Interviewer: The target is a bacterial DUF2470 domain-containing protein: MAKKTLHTWEIDEIVQHMNEDHEDSLLLYARHHGGHTDAIEATLIDISQEACTLCIKALEGIKSVTIRLKRPVSDIKEAERGMVEMHFDALQGESFKSLERDLNAND

The starting minibinder is: RREEIREILRRYVARIVKRFKRIARKLSPEQREKFRRRLIEILEEMLRTFYRWMEWREIEEEER

Predicted complex (target, then binder):
């Protein structure tokens, strides 16, 4: 298969769509995959074949966080797949952490 | 034209159910009911996420 990278228009489309419609996902990525559990806002500022970069707002201020993609991304379809998988990975991980916490609490 | 995302959803639901079964074996009846309610909440969140991602498919169809 011929290898290709994201075109500028694809990057712009992915960035715009994620920031407009998937703010909850971006925040989840920052907290779970980025390890910034105190993040309160996250925006996507760039995506490449191997990583995406978030701008996050946290207790210590604003900073950028790089999150490695599980698979190379060369078009919008692969980006969508990667973003969906990252969301479900994080949701599953955070959900079971919360469940375990609740089960260990003696209410 | 939603087959790829639907397959991702199916795969993650299967993982979640499998992990729930493993944990549920150790739970009291009271804990199991609490656990089941949380499972439903998780699945509802996954479904909402799925539908939000299906909107992105609209862009791909326009490229047609």
């Amino acid at each position: 298969m011929a290898k290709k990278t994201l075109h500028t228009w694809e990057i712009d489309e992915i960035v715009q769509h994620m920031n407009e419609d998937h703010e909850d996902s971006l925040l989840l990525y920052a907290r779970h995959h980025g390890g910034h559990t105190d993040a309160i806002e996250a925006t996507l500022i760039d995506i490449s074949q191997e990583a995406c970069t978030l701008c996050i707002k946290a207790l210590e201020g604003i900073k950028s966080v790089t999150i490695r993609l599980k698979r190379p991304v060369s078009d919008i379809k692969e980006a969508e797949r990667g973003m969906v998988e990252m969301h479900f990975d994080a949701l599953q991980g955070e959900s079971f952490k919360s469940l375990e916490r609740d089960l260990n609490a003696n209410d | 034209r939603r087959e790829e995302i639907r397959e991702i959803l199916r795969r993650y639901v299967a993982r979640i159910v499998k992990r729930f079964k493993r944990i549920a074996r150790k739970l009291s009846p009271e804990q199991r009911e609490k656990f089941r309610r949380r499972l439903i909440e998780i699945l509802e969140e996954m479904l909402r996420t799925f539908y939000r991602w299906m909107e992105w498919r609209e862009i791909e169809e326009e490229e047609r």

Designer: Every structure and outcome here is computed, with no lab measurement behind it.

Interviewer: Is binding better with alanine in place of the binder's Arg19 and leucine in place of Ile42?

Designer: It's predicted to be about unchanged, so the start remains the reference. Ala19, on the first helix, still touches the target's Phe96 but loses the salt bridge to Glu100. Leu42, on the second, keeps the target's Ser95 and adds Leu91, Gln92 and Phe96. The changes may cancel, or neither may matter much.

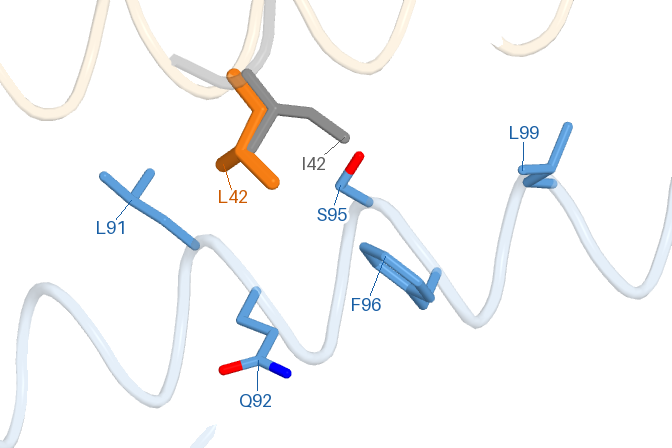
Leucine in place of Ile42 near Leu91, Gln92, Ser95 and Phe96, with the old side chain gray, the new one orange and target residues blue. In every panel, a dashed line is a polar contact in that particular model; only those that persist from model to model count as bonds in the text.

Interviewer: Does tyrosine in place of Ile8, with valine in place of Arg19, make a weaker or stronger partner?

Designer: Much weaker, the prediction suggests. Ile8 lies against the target's Arg81, Glu85 and Phe88, where a tyrosine ring might not fit. But the model can't place this variant reliably, so no contacts show which mutation is responsible.

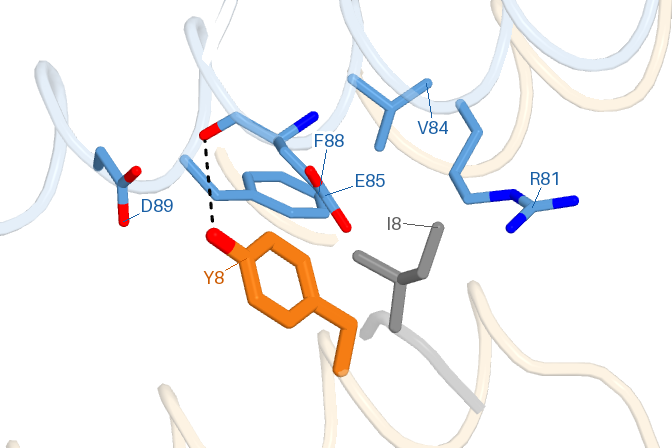
Tyrosine in place of Ile8, with the target's Arg81, Glu85 and Phe88.

Interviewer: Would ordering valine in place of Leu9 and phenylalanine in place of Tyr12 give me a better binder?

Designer: No, a worse one is expected. Both first-helix positions still touch the target's Phe88, though the binder's Ile8 no longer does. Phe12 also lacks the hydroxyl for tyrosine's hydrogen bond to the target's Asp89. Either loss could contribute.

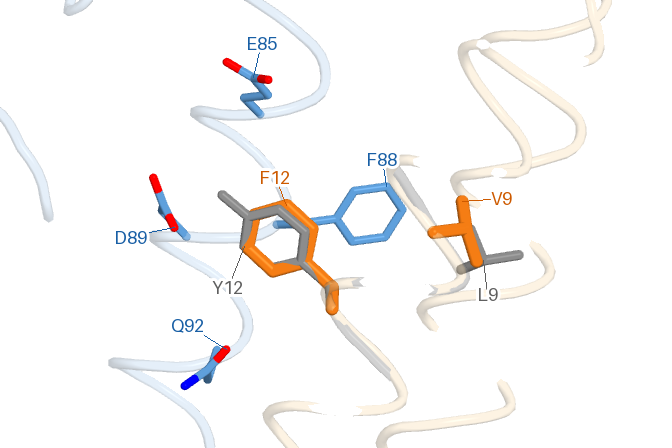
Phenylalanine in place of Tyr12 and valine in place of Leu9, near the target's Phe88 and Asp89.

Interviewer: Where does serine in place of Arg1, with aspartate in place of Glu60, stand against the reference?

Designer: Ahead in predicted binding, so it becomes the reference. Neither original residue holds a steady contact, and of the new pair only Ser1 grazes the target, at Glu80. The binder's Tyr12 gains a backbone hydrogen bond to the target's Gln92, but the mutated residues' own contacts don't explain the improvement.

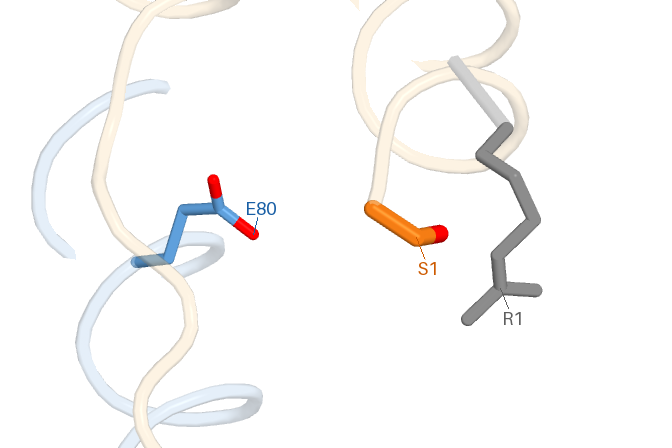
Serine in place of Arg1 near the target's Glu80, with the old binder laid onto the new pose.

Interviewer: Would phenylalanine in place of Trp53 and arginine in place of Glu63 be a gain or a loss?

Designer: A predicted gain, and both carry forward. Phe53, on the second helix, keeps tryptophan's contacts with the target's Met18, His22, Met83 and Val84 and adds Glu80, so the smaller ring seems sufficient for this largely greasy patch. Arg63 forms a salt bridge with the target's Glu13, where glutamate had no lasting contact. Either could be helping.

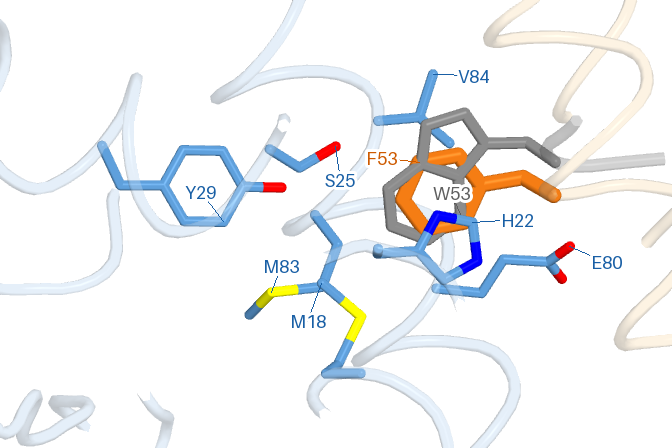
Phenylalanine in place of Trp53 among the target's Met18, His22, Met83 and Val84.

Interviewer: Does binding improve with leucine in place of Phe35 and arginine in place of Ile42?

Designer: No, it's predicted to be far worse. Leu35 still meets the target's Leu99. Arg42 hydrogen-bonds to the target's Ser95 but gives up isoleucine's contact with Leu91, and the binder's Arg15 loses its salt bridge to Asp89. I suspect the charge at a hydrophobic position, though the mutations aren't separated.

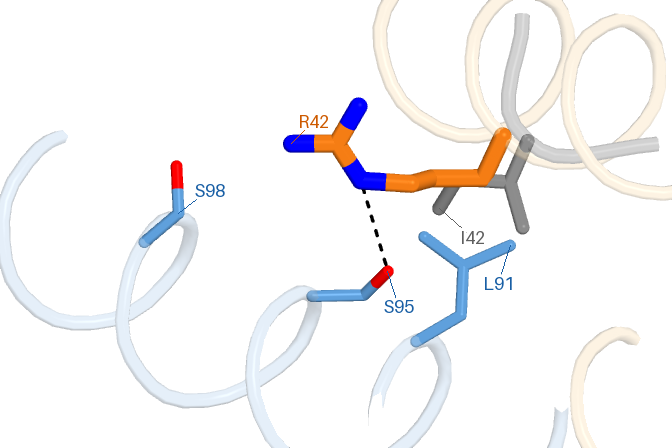
Arginine in place of Ile42, with the target's Leu91 and Ser95.

Interviewer: Is the variant with glutamine in place of Arg15 and arginine in place of Ile16 weaker or stronger?

Designer: Far weaker, as modelled. Gln15 loses the salt bridge to the target's Asp89 and only brushes Gln92, formerly a hydrogen-bond partner. Arg16 keeps isoleucine's contacts with the target's Gln92 and Phe96 and adds hydrogen bonds to Ser95 and the Leu91 backbone. Those apparently can't offset the lost charge pair or the cost of enclosing an arginine.

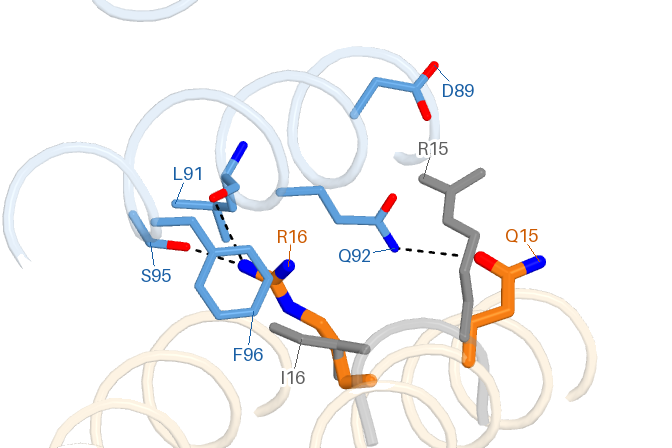
Arginine in place of Ile16 and glutamine in place of Arg15, near the target's Asp89, Gln92 and Phe96.

Interviewer: Would I get a better binder with arginine in place of Lys34 and leucine in place of Arg63?

Designer: No, an equivalent one is predicted, and the reference stays. Position 34 goes from skimming the target's Asp102 to skimming Leu103 and Asn106. Leu63 drops the salt bridge to the target's Glu13. That bridge looks dispensable, hinting that Phe53 mattered more in the earlier gain.

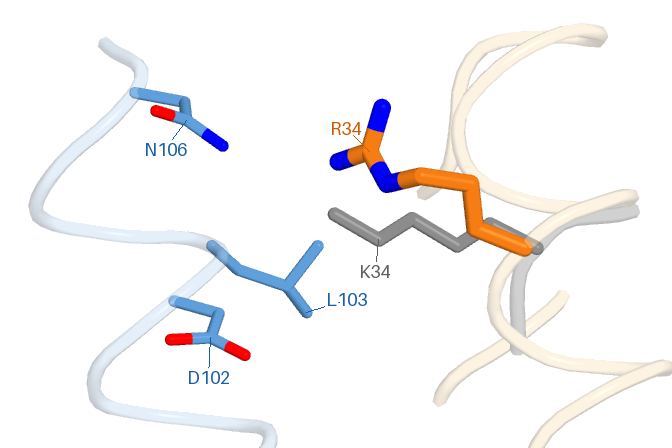
Arginine in place of Lys34, with the target's Asp102, Leu103 and Asn106.

Interviewer: How does valine in place of both Phe35 and Asp60 compare with the reference?

Designer: It's computed to come out ahead, and becomes the reference. Val35 keeps the target's Leu99 and adds Leu103. Further along the second helix, Val60 rests on the target's Ile76, which aspartate hardly reached. Both put a compact nonpolar group against nonpolar partners, so either may contribute.

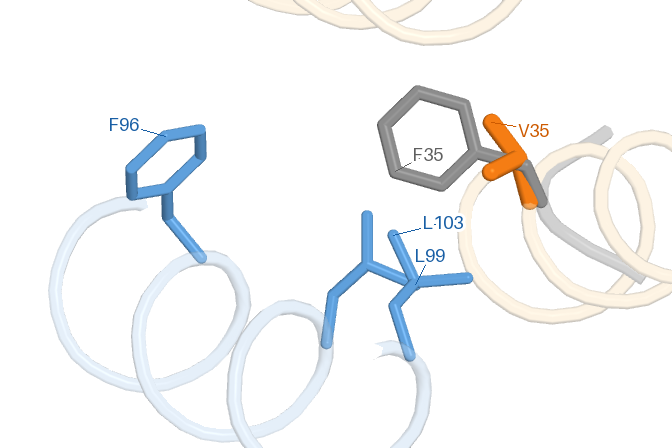
Valine in place of Phe35 beside the target's Leu99 and Leu103.

Interviewer: Is glutamate in place of Arg38, with tyrosine in place of Met46, a gain or a loss?

Designer: A loss, by prediction. Arg38 hydrogen-bonds to the target's Ser98 and pairs with Asp102. Glu38 does neither, and brings a negative charge near that aspartate. Tyr46 keeps the target's Phe88 and adds Leu91, so repulsion is the more visible suspect.

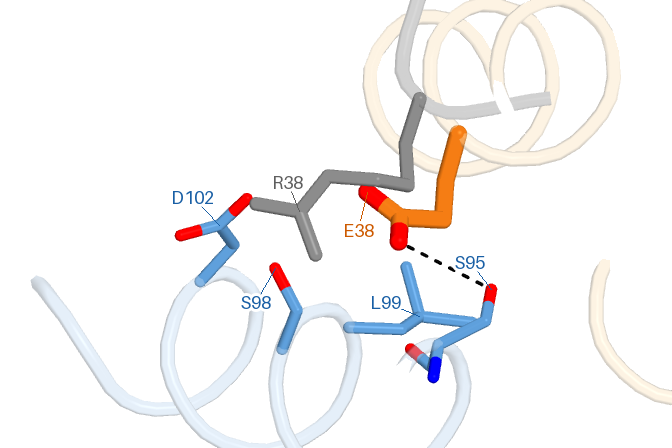
Glutamate in place of Arg38, with the target's Ser98, Leu99 and Asp102.

Interviewer: Is binding better with valine in place of both Met46 and Phe53?

Designer: No, the prediction is much worse. Val46 still touches the target's Phe88. Val53 contacts the target's Glu80, Met83 and Val84 but no longer Met18 or His22, so it probably can't span the patch. Two branched valines may also make the second helix less stable.

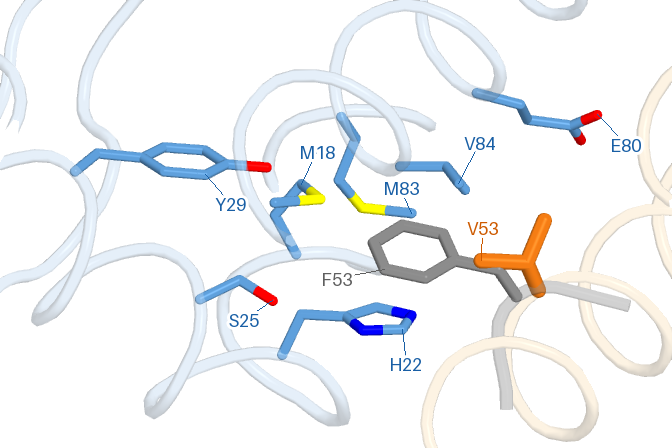
Valine in place of Phe53, with the target's Met18, His22, Met83 and Val84.

Interviewer: Weaker or stronger with asparagine in place of Arg19 and leucine in place of Phe53?

Designer: Much weaker, it appears from the model. Asn19 still lies against the target's Phe96. Leu53 holds the target's His22 and Val84 but loses both Met18 and Met83. Methionines pack well against aromatic rings, which leucine may not mimic here, though asparagine could share the blame.

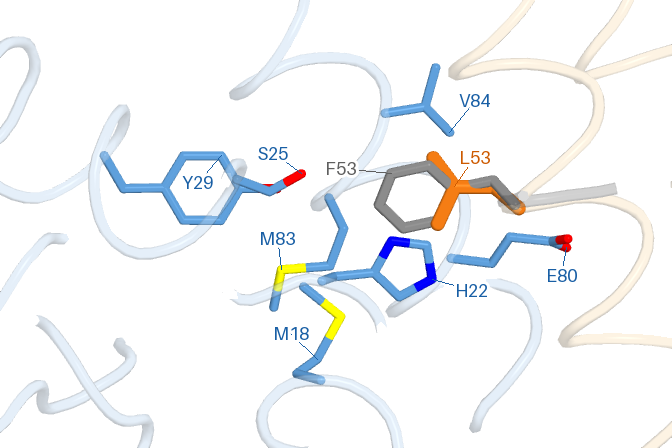
Leucine in place of Phe53 near the target's Met18, His22, Met83 and Val84.

Interviewer: Would ordering glutamine in place of Glu45 and methionine in place of Arg52 get me something better?

Designer: No, predicted binding is about equal, so neither is kept. Gln45 leans on the target's Leu91 as glutamate does. Met52 simply rests against the target's Asp21, losing arginine's hydrogen bond to that backbone and its salt bridge to Asp24. Those second-helix polar contacts seem to add little.

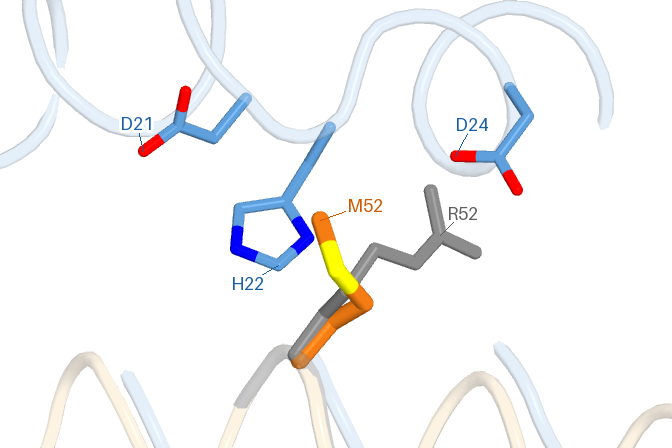
Methionine in place of Arg52, with the target's Asp21 and Asp24.

Interviewer: Where does aspartate in place of Ile8, with glutamate in place of Arg38, stand?

Designer: Far behind the reference in predicted binding. Asp8 gains a salt bridge to the target's Arg81 but stops packing against Glu85 and Phe88. Glu38 loses the target's Ser98 and Asp102, and the binder's Arg11 and Arg15 lose their salt bridges too. The drop exceeds that of the other Glu38 variant, suggesting that position 8 needs its nonpolar side chain.

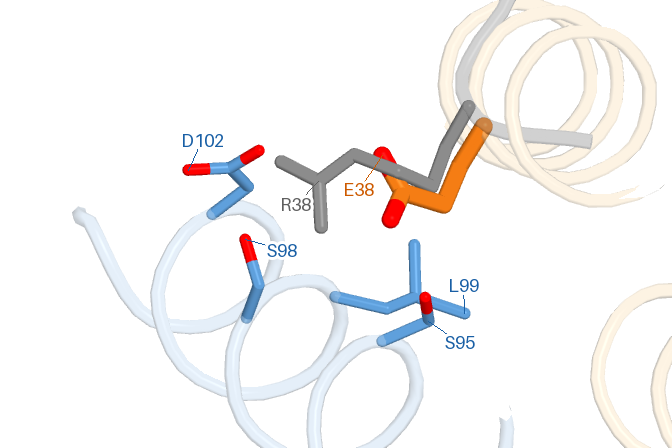
Glutamate in place of Arg38 near the target's Ser95, Leu99 and Asp102.

Interviewer: Gain or loss for isoleucine in place of Met46 and lysine in place of Arg57?

Designer: A computed loss. Ile46 retains the target's Phe88. Arg57 packs against and hydrogen-bonds to the target's Lys77 and Glu80, with a salt bridge to the latter, while Lys57 scarcely reaches either. Charge alone may not replace arginine's broad hydrogen-bonding tip, although every variant that changes Met46 also falls behind.

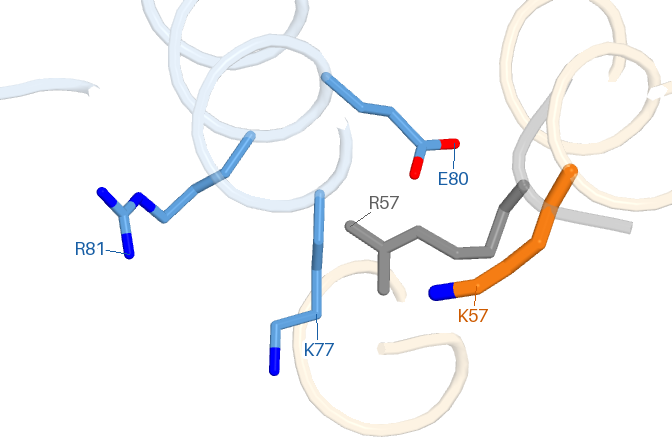
Lysine in place of Arg57, with the target's Lys77 and Glu80.

Interviewer: Does binding improve with asparagine in place of Leu27 and alanine in place of Phe53?

Designer: No, it's expected to worsen. Asn27, in the loop between the helices, loses most of leucine's contact with the target's Leu103. Ala53 touches only the target's Glu80, vacating the methionine patch. Yet the drop is smaller than with valine or leucine at 53, which the contacts don't explain; the accompanying mutations may matter.

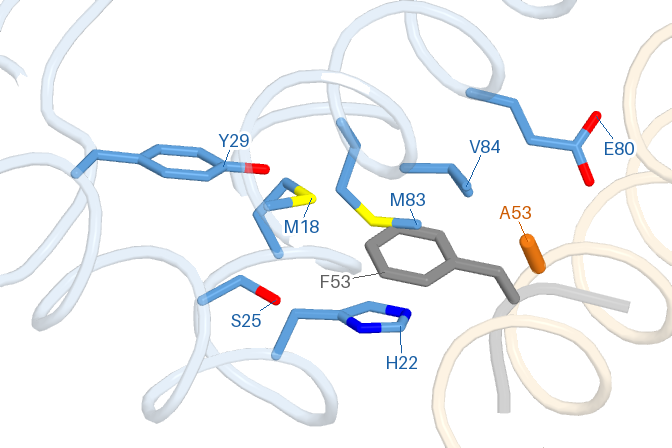
Alanine in place of Phe53, with the target's Met18, Glu80 and Met83.

Interviewer: Is alanine in place of Arg19, with lysine in place of Gln31, a weaker or stronger partner?

Designer: Apparently neither, going by the prediction, so the reference stays. Ala19 again keeps the target's Phe96. Lys31, early in the second helix, packs against the target's Leu103 and hydrogen-bonds to its backbone, just as glutamine does. Neither original side chain seems essential.

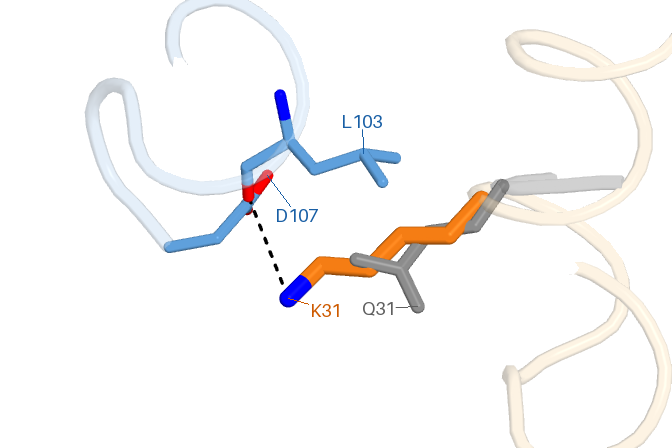
Lysine in place of Gln31, with the target's Leu103 and Asp107.

Interviewer: Which design is best overall?

Designer: The reference carrying Ser1, Val35, Phe53, Val60 and Arg63, predicted to bind far better than the start: SREEIREILRRYVARIVKRFKRIARKLSPEQREKVRRRLIEILEEMLRTFYRFMEWREIVEERR

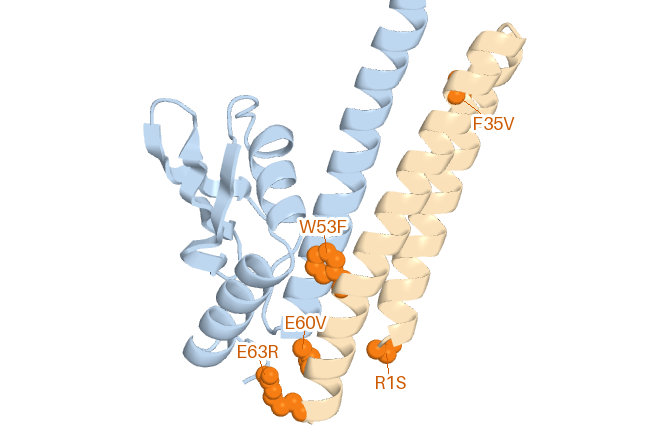
The final complex, with the target pale blue, the binder pale orange and side chains that differ from the start as orange spheres.

Interviewer: What does this target want from a binder?

Designer: With the caution that mutations come in pairs, the predictions favor two helices laying nonpolar side chains along the target's helices. Binder position 53 suits an aromatic ring against the target's Met18, His22, Met83 and Val84, with Trp56 alongside. Ile8, Leu9, Tyr12 and Met46 gather around the target's Phe88. Position 42 takes isoleucine or leucine by the target's Leu91, while valines at 35 and 60 suit its Leu99 and Leu103, and its Ile76, respectively.

They also favor arginines at binder positions 15, 38 and 57, facing the target's Asp89, Asp102 and Glu80. Positions 31, 34, 45, 52 and 63 look more forgiving, and 19 accepts alanine. The modelling argues against charges at 8, 16 or 42, an acid at 38, and losing the ring at 53.